Designing a nanobody against a bleomycin resistance family protein

How do you cover a greasy surface that is studded with negative charge? That is the problem posed by this site on a bleomycin resistance family protein from candidate phyla bacteria. Its strands display isoleucine, methionine and aromatic side chains among glutamates and an aspartate. Burying the hydrophobic groups is favorable, but taking water away from a carboxylate is costly unless the binder supplies a polar partner.

Target sequence: MTKLTGITTELMVDDMEKSIDFYREVLGFKIILSEPKSDPFFVILQNGKVDLMLYQRKQFAEEIPSFKKIPVGGSIALYIGVENITSFFDDIKSKVKIIQPLHKTGYGSVEFSCEDYNGYLLMFHEGN

Starting nanobody: EVQLVESGGGLVQAGGSLRLSCVASGIDISDTIMAWYRQPPGNERDWVATIVGVRGIYADSVKGRFTVSRDNAKNTLYLQMNSLEPEDTATYYCWDFKARIWGQGTLVTVSS

Folding the sequences together gives this model.
């Protein structure tokens, strides 16, 4: 039986500076690695136990040529656990494009969703 | 106790090759994110390469000449350095993203 050992999210971005600003200033992420120092093309961001890699299109497409023309903000959703989701929602709701407002689900969570700067869907959840 | 220990540095002529090792103890570095940095004499620490799983991401100055790799069975990160230039002279450090620790470094000197 195959056992997967981990996953790390890597998002392609077109505007690295704006993408970093969104995650840092709106969502409270910290920069862990940002390289090269001047005009970075590879960045690792962290908030609590959540790691996120951002990779500039140019360098990503050098590795994977088909990415040269694929739009950012593709058909994925990041399902992100958060503490104190109501307070978090209230803090950020005026700063982001809300897709689903704060709501209780039928399976025992409170959730909301928004888009990041690039159009990637972020779905936040807290159980109970 | 968590440690990273670099080795494999030395004096080499321009055009030569070296392989650096970074042996981890006290932590399991299998499939972690790790990096190589270097500090040229009298300068700040510069990024060289990052490894994610087995995938290397490289600074422009070393791309095509350096290859980062790991051996999970030996809990060891490697940096293969080919076509060395005098500008590659530096103390080389490994870094583990999760443990956020540095090794003590290994000196590479490239003579012309």
């Amino acid at each position: 039986m195959t056992k997967l050992t981990g996953i790390t999210t890597e998002l392609m971005v077109d505007d690295m500076e704006k993408s970093i600003d969104f995650y840092r200033e709106v969502l409270g992420f910290k920069i862990i690695l940002s390289e090269p120092k001047s005009d970075p093309f590879f960045v690792i961001l962290q908030n609590g136990k959540v790691d996120l890699m951002l990779y500039q299109r140019k360098q990503f497409a050098e590795e994977i040529p088909s990415f040269k023309k694929i739009p950012v903000g593709g058909s994925i959703a990041l399902y992100i656990g958060v503490e104190n989701i109501t307070s978090f929602f209230d803090d950020i709701k005026s700063k982001v494009k809300i897709i689903q407002p704060l709501h209780k689900t039928g399976y025992g969570s409170v959730e909301f969703s928004c888009e990041d700067y690039n159009g990637y869907l972020l779905m936040f959840h807290e159980g109970n | 106790e968590v440690q990273l220990v670099e080795s494999g540095g030395g004096l080499v002529q321009a055009g030569g090759s070296l392989r650096l090792s970074c042996v981890a103890s006290g932590i399991d570095i299998s499939d972690t994110i790790m990096a190589w940095y270097r500090q040229p004499p009298g300068n700040e620490r510069d990024w060289v390469a990052t490894i994610v799983g087995v995938r290397g991401i490289y600074a422009d100055s070393v791309k095509g000449r350096f290859t980062v790799s790991r051996d999970n069975a030996k809990n060891t990160l490697y940096l293969q350095m080919n076509s060395l230039e005098p500008e590659d002279t530096a103390t080389y450090y490994c870094w583990d993203f999760k443990a956020r620790i540095w090794g003590q470094g290994t000196l590479v000197t490239v003579s012309s």

Every structure and outcome here reflects a prediction model's view of the interface, not a laboratory measurement. Residues are numbered sequentially along each chain, without an antibody scheme, and belong to the nanobody unless marked as the target's.

At the start, CDR2 meets both kinds of surface: Arg55 forms salt bridges with target Glu10 and Glu63, while Thr50, Val52 and Ile57 rest on hydrophobic residues. Ile33 in CDR1, Phe97 in CDR3 and several framework residues complete the interface. Each variant is built on the baseline, the best design so far, and compared with it.

1. Mutating Phe97 to Lys in CDR3 is expected to give a stronger binder, which becomes the baseline. The phenylalanine lies against target Ile32. Lysine keeps that contact, reaches target Ile44 and forms a salt bridge with target Asp51. A hydrocarbon stem with a positive tip plausibly suits this mixed patch.

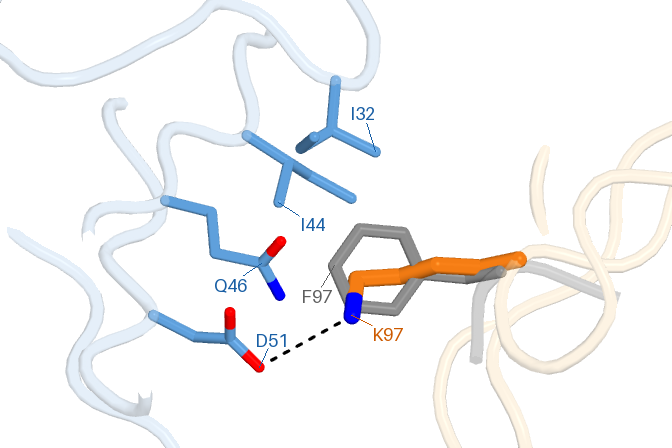
Phe97 to Lys near target Ile32, Ile44, Gln46 and Asp51, with the old side chain gray, the new one orange and target residues blue. The close-ups each come from a single predicted structure, whose polar contacts are dashed; the text counts only contacts that most of the models share.

2. With Arg55 to Asp and Ile57 to Leu in CDR2, the variant is expected to be a far weaker binder. It cannot be placed reliably on the target, so its contacts are unknown. In the baseline, which stays, Arg55 pairs with target Glu10 and Glu63, and Ile57 touches target Phe41, Phe42 and Tyr55. Aspartate would probably repel those glutamates, though the leucine may also contribute.

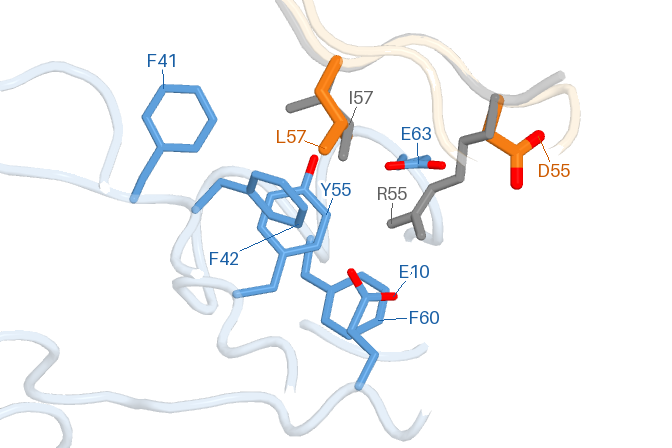
Arg55 to Asp and Ile57 to Leu, overlaid on the baseline pose near target Glu10, Phe41, Phe42, Tyr55 and Glu63.

3. Next come Thr32 to Asp in CDR1 and Val54 to Gly in CDR2. A stronger binder is expected, and both mutations are kept. Neither position holds a consistent contact with the target before or after, so the contacts do not explain the gain.

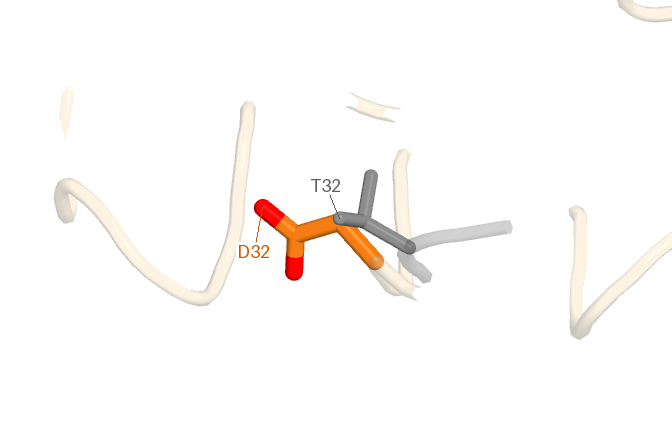
Thr32 to Asp, with no target residue close enough to draw.

4. Arg55 to His, Gly56 to Trp and Ile57 to Val together are expected to make a much weaker binder, and are dropped. No dependable pose emerges. Histidine is shorter than arginine and mostly neutral, so it probably cannot maintain the salt bridges to target Glu10 and Glu63. Added bulk at 56 or reduced packing at 57 could matter too.

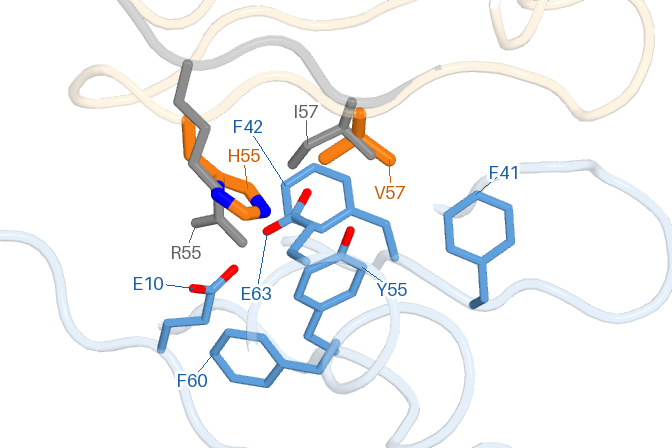
Arg55 to His and Ile57 to Val, overlaid on the baseline pose beside target Glu10, Phe41, Phe42 and Glu63.

5. Gly53 to Lys in CDR2 and Arg100 to Asp in CDR3 leave expected binding about the same, so the baseline stands. Lysine grazes target Thr8 where glycine has no stable contact, while aspartate gives up the arginine's packing against target Ile32. The pose shifts, and Thr50 replaces Tyr37 in hydrogen bonding to target Glu35. Gains and losses may cancel.

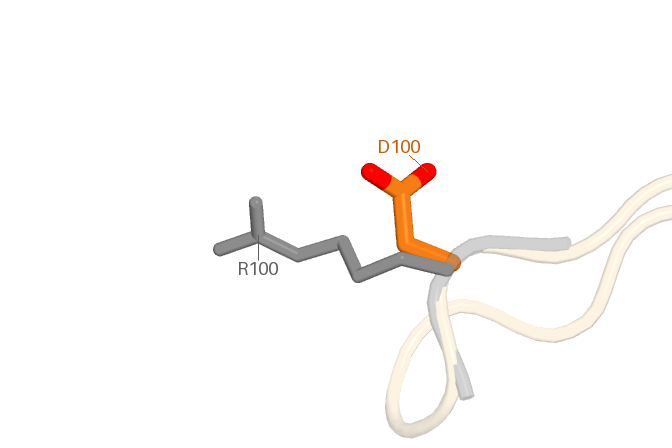
Arg100 to Asp, with the old binder overlaid on the new pose and no target residue near enough to draw.

6. The variant carrying Val52 to Tyr and Lys97 to Tyr is expected to be a far weaker binder and is discarded. Tyr52 retains the valine's contact with target Met53 and adds a hydrogen bond to target Thr8. Tyr97 stays on target Ile32 but trades target Ile44 and the salt bridge with target Asp51 for a hydrogen bond to target Gln46. Leaving that aspartate without a positive partner is a plausible cost.

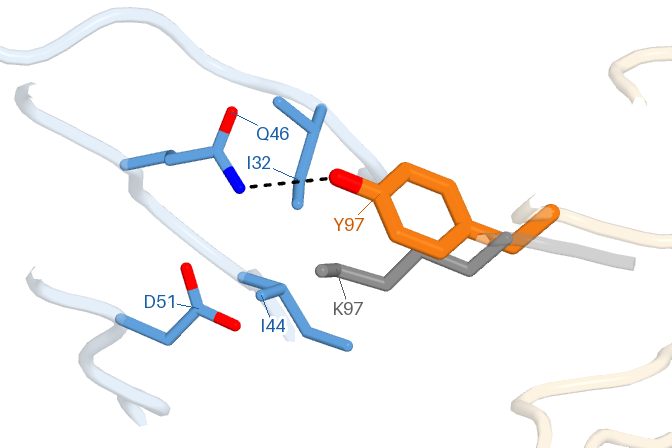
Lys97 to Tyr beside target Ile32, Ile44, Gln46 and Asp51.

7. Ser30 to Glu in CDR1, Val52 to Tyr and Gly53 to Lys are expected to yield a stronger binder, and all are carried forward. In a shifted pose, Tyr52 lies against target Ile44 and Met53 and hydrogen bonds to target Asp51, which also gains a salt bridge from Lys53. Ile33 extends onto target Ile32 and Leu33, while position 30 still has no lasting contact. Both CDR2 mutations appear earlier in variants that bring no gain, so they may work best together, though nothing isolates their contributions.

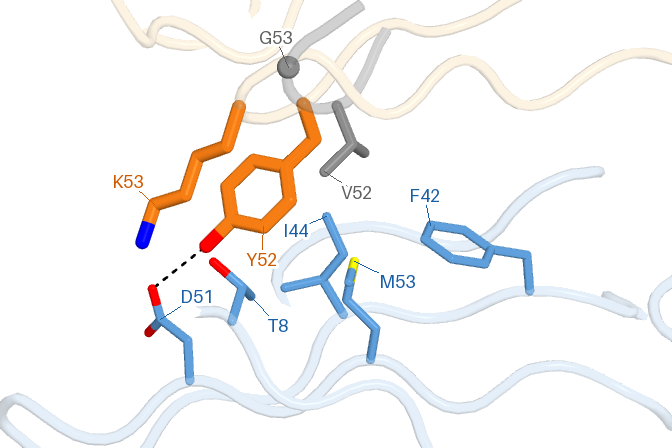
Val52 to Tyr and Gly53 to Lys among target Thr8, Phe42, Ile44, Asp51 and Met53.

8. Ile33 to Tyr, Thr50 to Gln and Tyr52 to Thr give what is expected to be a much weaker binder, so the baseline holds. Without a reliable pose, only the old contacts offer clues. The mutations may disturb Ile33's hydrophobic fit, Thr50's hydrogen bond to target Glu35 and Tyr52's bond to target Asp51.

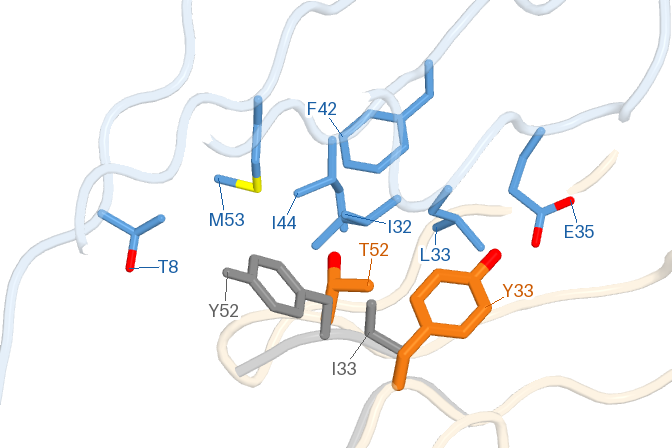
Ile33 to Tyr and Tyr52 to Thr, overlaid on the baseline pose near target Ile32, Leu33, Ile44 and Met53.

9. Changing Tyr58 to Met in CDR2 is expected to make little difference to binding, and is not adopted. Either side chain only brushes target Phe41, which suggests a peripheral position. A new hydrogen bond from framework Asp60 to target Gln59 brings no evident benefit.

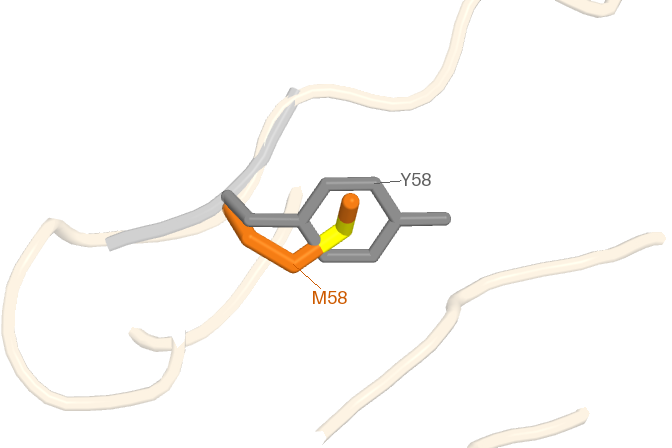
Tyr58 to Met, with no target residue within drawing range.

10. Combine Ile33 to Leu, Tyr52 to Phe and Ile57 to Leu, and a far weaker binder is expected. None is kept. Phe52 preserves the ring's packing but lacks the hydroxyl that bonds to target Asp51. Position 33 loses target Ile44, and position 57 loses target Phe41. A nonpolar ring against a carboxylate is a likely penalty, perhaps compounded by the poorer packing.

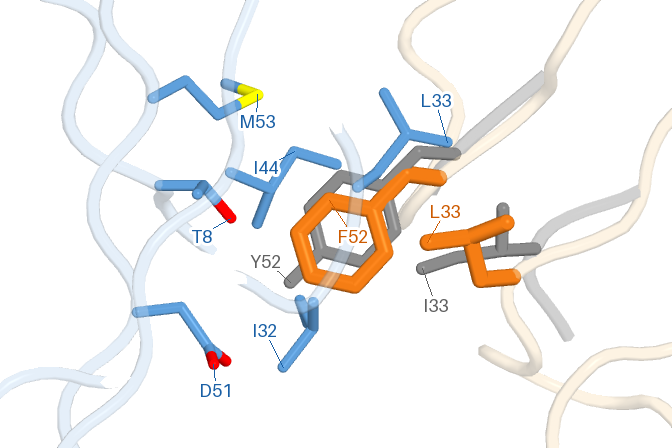
Tyr52 to Phe and Ile33 to Leu with target Ile32, Leu33, Ile44, Asp51 and Met53.

11. With Ile33 to Pro, Tyr52 to Glu and Arg55 to Asp, the nanobody is expected to be a much weaker binder, leaving the baseline in place. The model finds no convincing way to seat it. Acids replace the partners of target Asp51, Glu10 and Glu63, so repulsion is a reasonable inference. Proline may also distort CDR1.

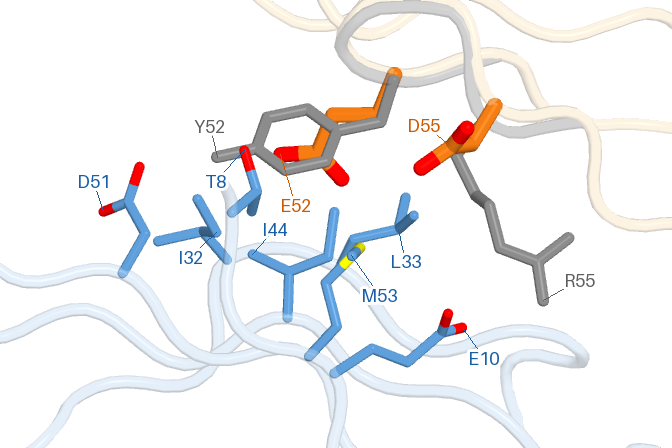
Arg55 to Asp and Tyr52 to Glu, overlaid on the baseline pose near target Glu10, Ile44, Asp51 and Met53.

12. Tyr52 to Leu plus Tyr58 to Met is expected to produce a far weaker binder, and is set aside. Because Met58 alone is roughly neutral, position 52 is the likely cause. Leucine still meets target Ile44 and Met53 and even adds target Phe42, but it cannot hydrogen bond to target Asp51. Hydrophobic contact alone apparently does not replace the tyrosine.

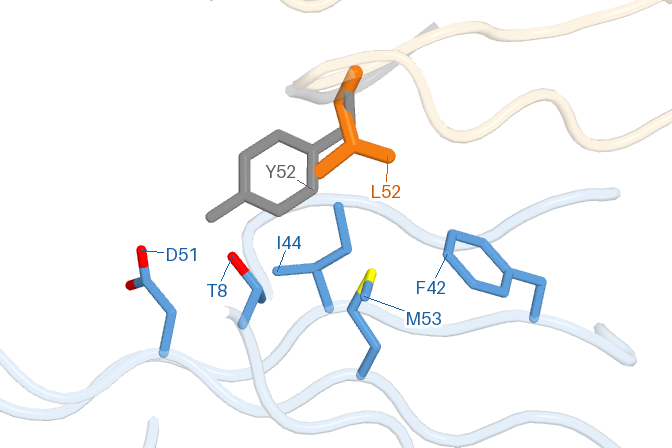
Tyr52 to Leu among target Phe42, Ile44, Asp51 and Met53.

13. Ile33 to Val, Tyr52 to Thr and Ile57 to Val each shorten a side chain. The expectation is a much weaker binder, and the baseline is unchanged. Val33 and Thr52 keep only target Ile44, so the tyrosine's bond to target Asp51 disappears, and Val57 no longer reaches target Phe41. The smaller residues seem unable to span the surface.

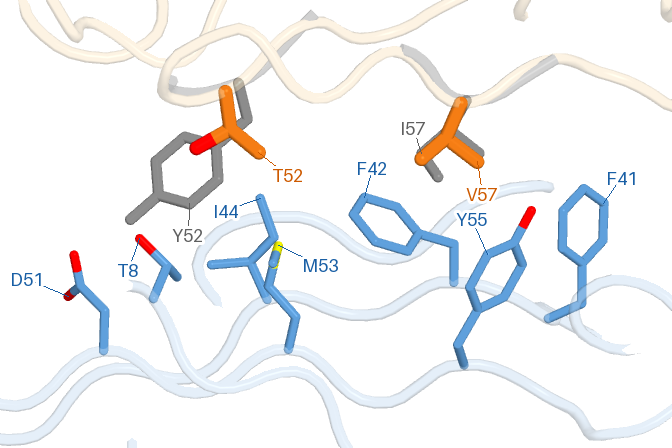
Ile57 to Val and Tyr52 to Thr near target Phe41, Phe42, Ile44, Asp51 and Tyr55.

14. Pairing Ile33 to Leu with Gly56 to Leu is expected to give a stronger binder, the new baseline. Like the isoleucine, Leu33 covers target Ile32, Leu33 and Ile44, and position 56 has no persistent contact either way. Tyr37 takes over hydrogen bonding to target Glu35 from Trp47 and Thr50, while Asp60 bonds to target Gln59. A subtle resettling may be responsible, but the contacts single out neither mutation.

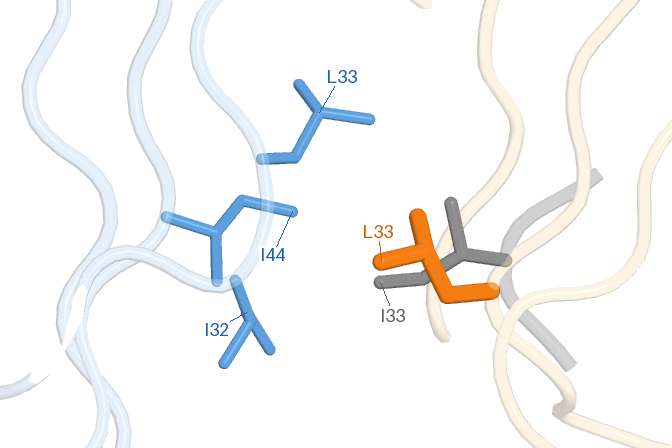
Ile33 to Leu against target Ile32, Leu33 and Ile44.

15. In CDR3, Lys97 to Arg and Lys98 to Asn are expected to give a binder of similar strength, and are not retained. By now Lys97 only skims target Ile32, its earlier salt bridge gone. Arginine rests on that residue and hydrogen bonds to its backbone, to no clear advantage. Position 98 makes no regular contact in either design.

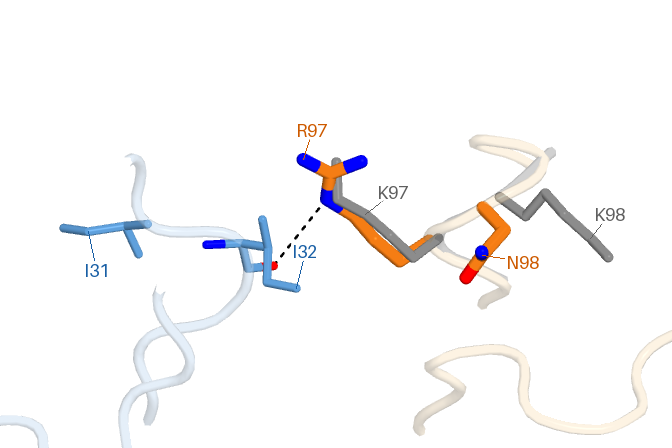
Lys97 to Arg and Lys98 to Asn beside target Ile31 and Ile32.

16. After Leu33 to Ile and Lys53 to Asn, the variant is expected to be a far weaker binder and is rejected. Ile33 holds target Ile32 but loses target Leu33 and Ile44. Asn53 exchanges the salt bridge with target Asp51 for a hydrogen bond to target Thr8. Since Ile33 serves in earlier baselines, the lost charge pair is the likelier cause, though the effects are not separated.

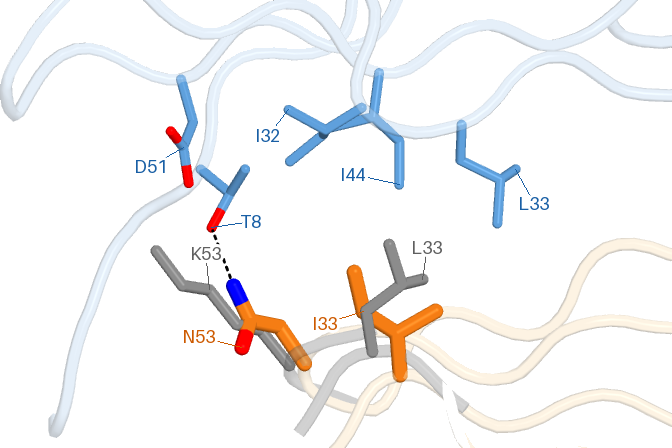
Leu33 to Ile and Lys53 to Asn with target Thr8, Ile32, Leu33, Ile44 and Asp51.

The best design is variant 14, expected to be a far stronger binder than the starting nanobody. Its new residues are Glu30, Asp32, Leu33, Tyr52, Lys53, Gly54, Leu56 and Lys97, and its interface is modelled with confidence.

Final nanobody: EVQLVESGGGLVQAGGSLRLSCVASGIDIEDDLMAWYRQPPGNERDWVATIYKGRLIYADSVKGRFTVSRDNAKNTLYLQMNSLEPEDTATYYCWDKKARIWGQGTLVTVSS

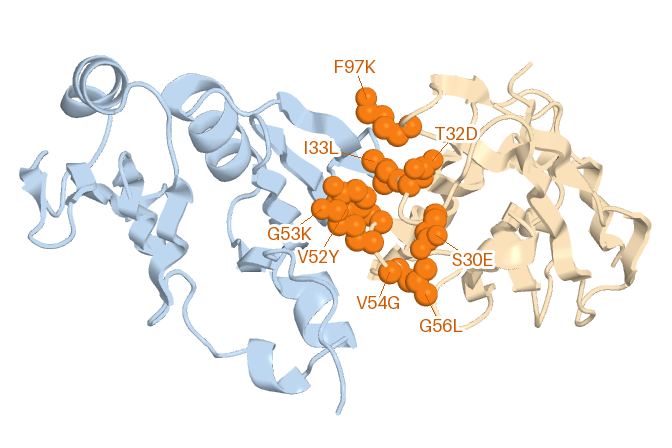
The final complex, with the target pale blue, the binder pale orange and side chains that differ from the start as orange spheres.

So what does this target want? The predictions favor a CDR2 that answers the acids while covering the hydrophobic strands. That means Arg55 against target Glu10 and Glu63, Lys53 against target Asp51, and Tyr52 with its ring on target Ile44 and its hydroxyl on that same aspartate. They also favor aliphatic side chains with enough reach: Leu or Ile at 33 for target Ile32, Leu33 and Ile44, and Ile57 for target Phe41, Phe42 and Tyr55. The framework joins in, with Tyr37 and Trp47 around target Glu35 and Lys63 paired with target Glu62, although no variant tests those positions.

Positions 58, 97 and 98 look tolerant of the substitutions tried once Tyr52 and Lys53 are present. Judging mostly from combined mutations, the predictions disfavor acids at 52 or 55, replacing Arg55 or Lys53, removing the Tyr52 hydroxyl, and trimming the side chains that cover the hydrophobic surface.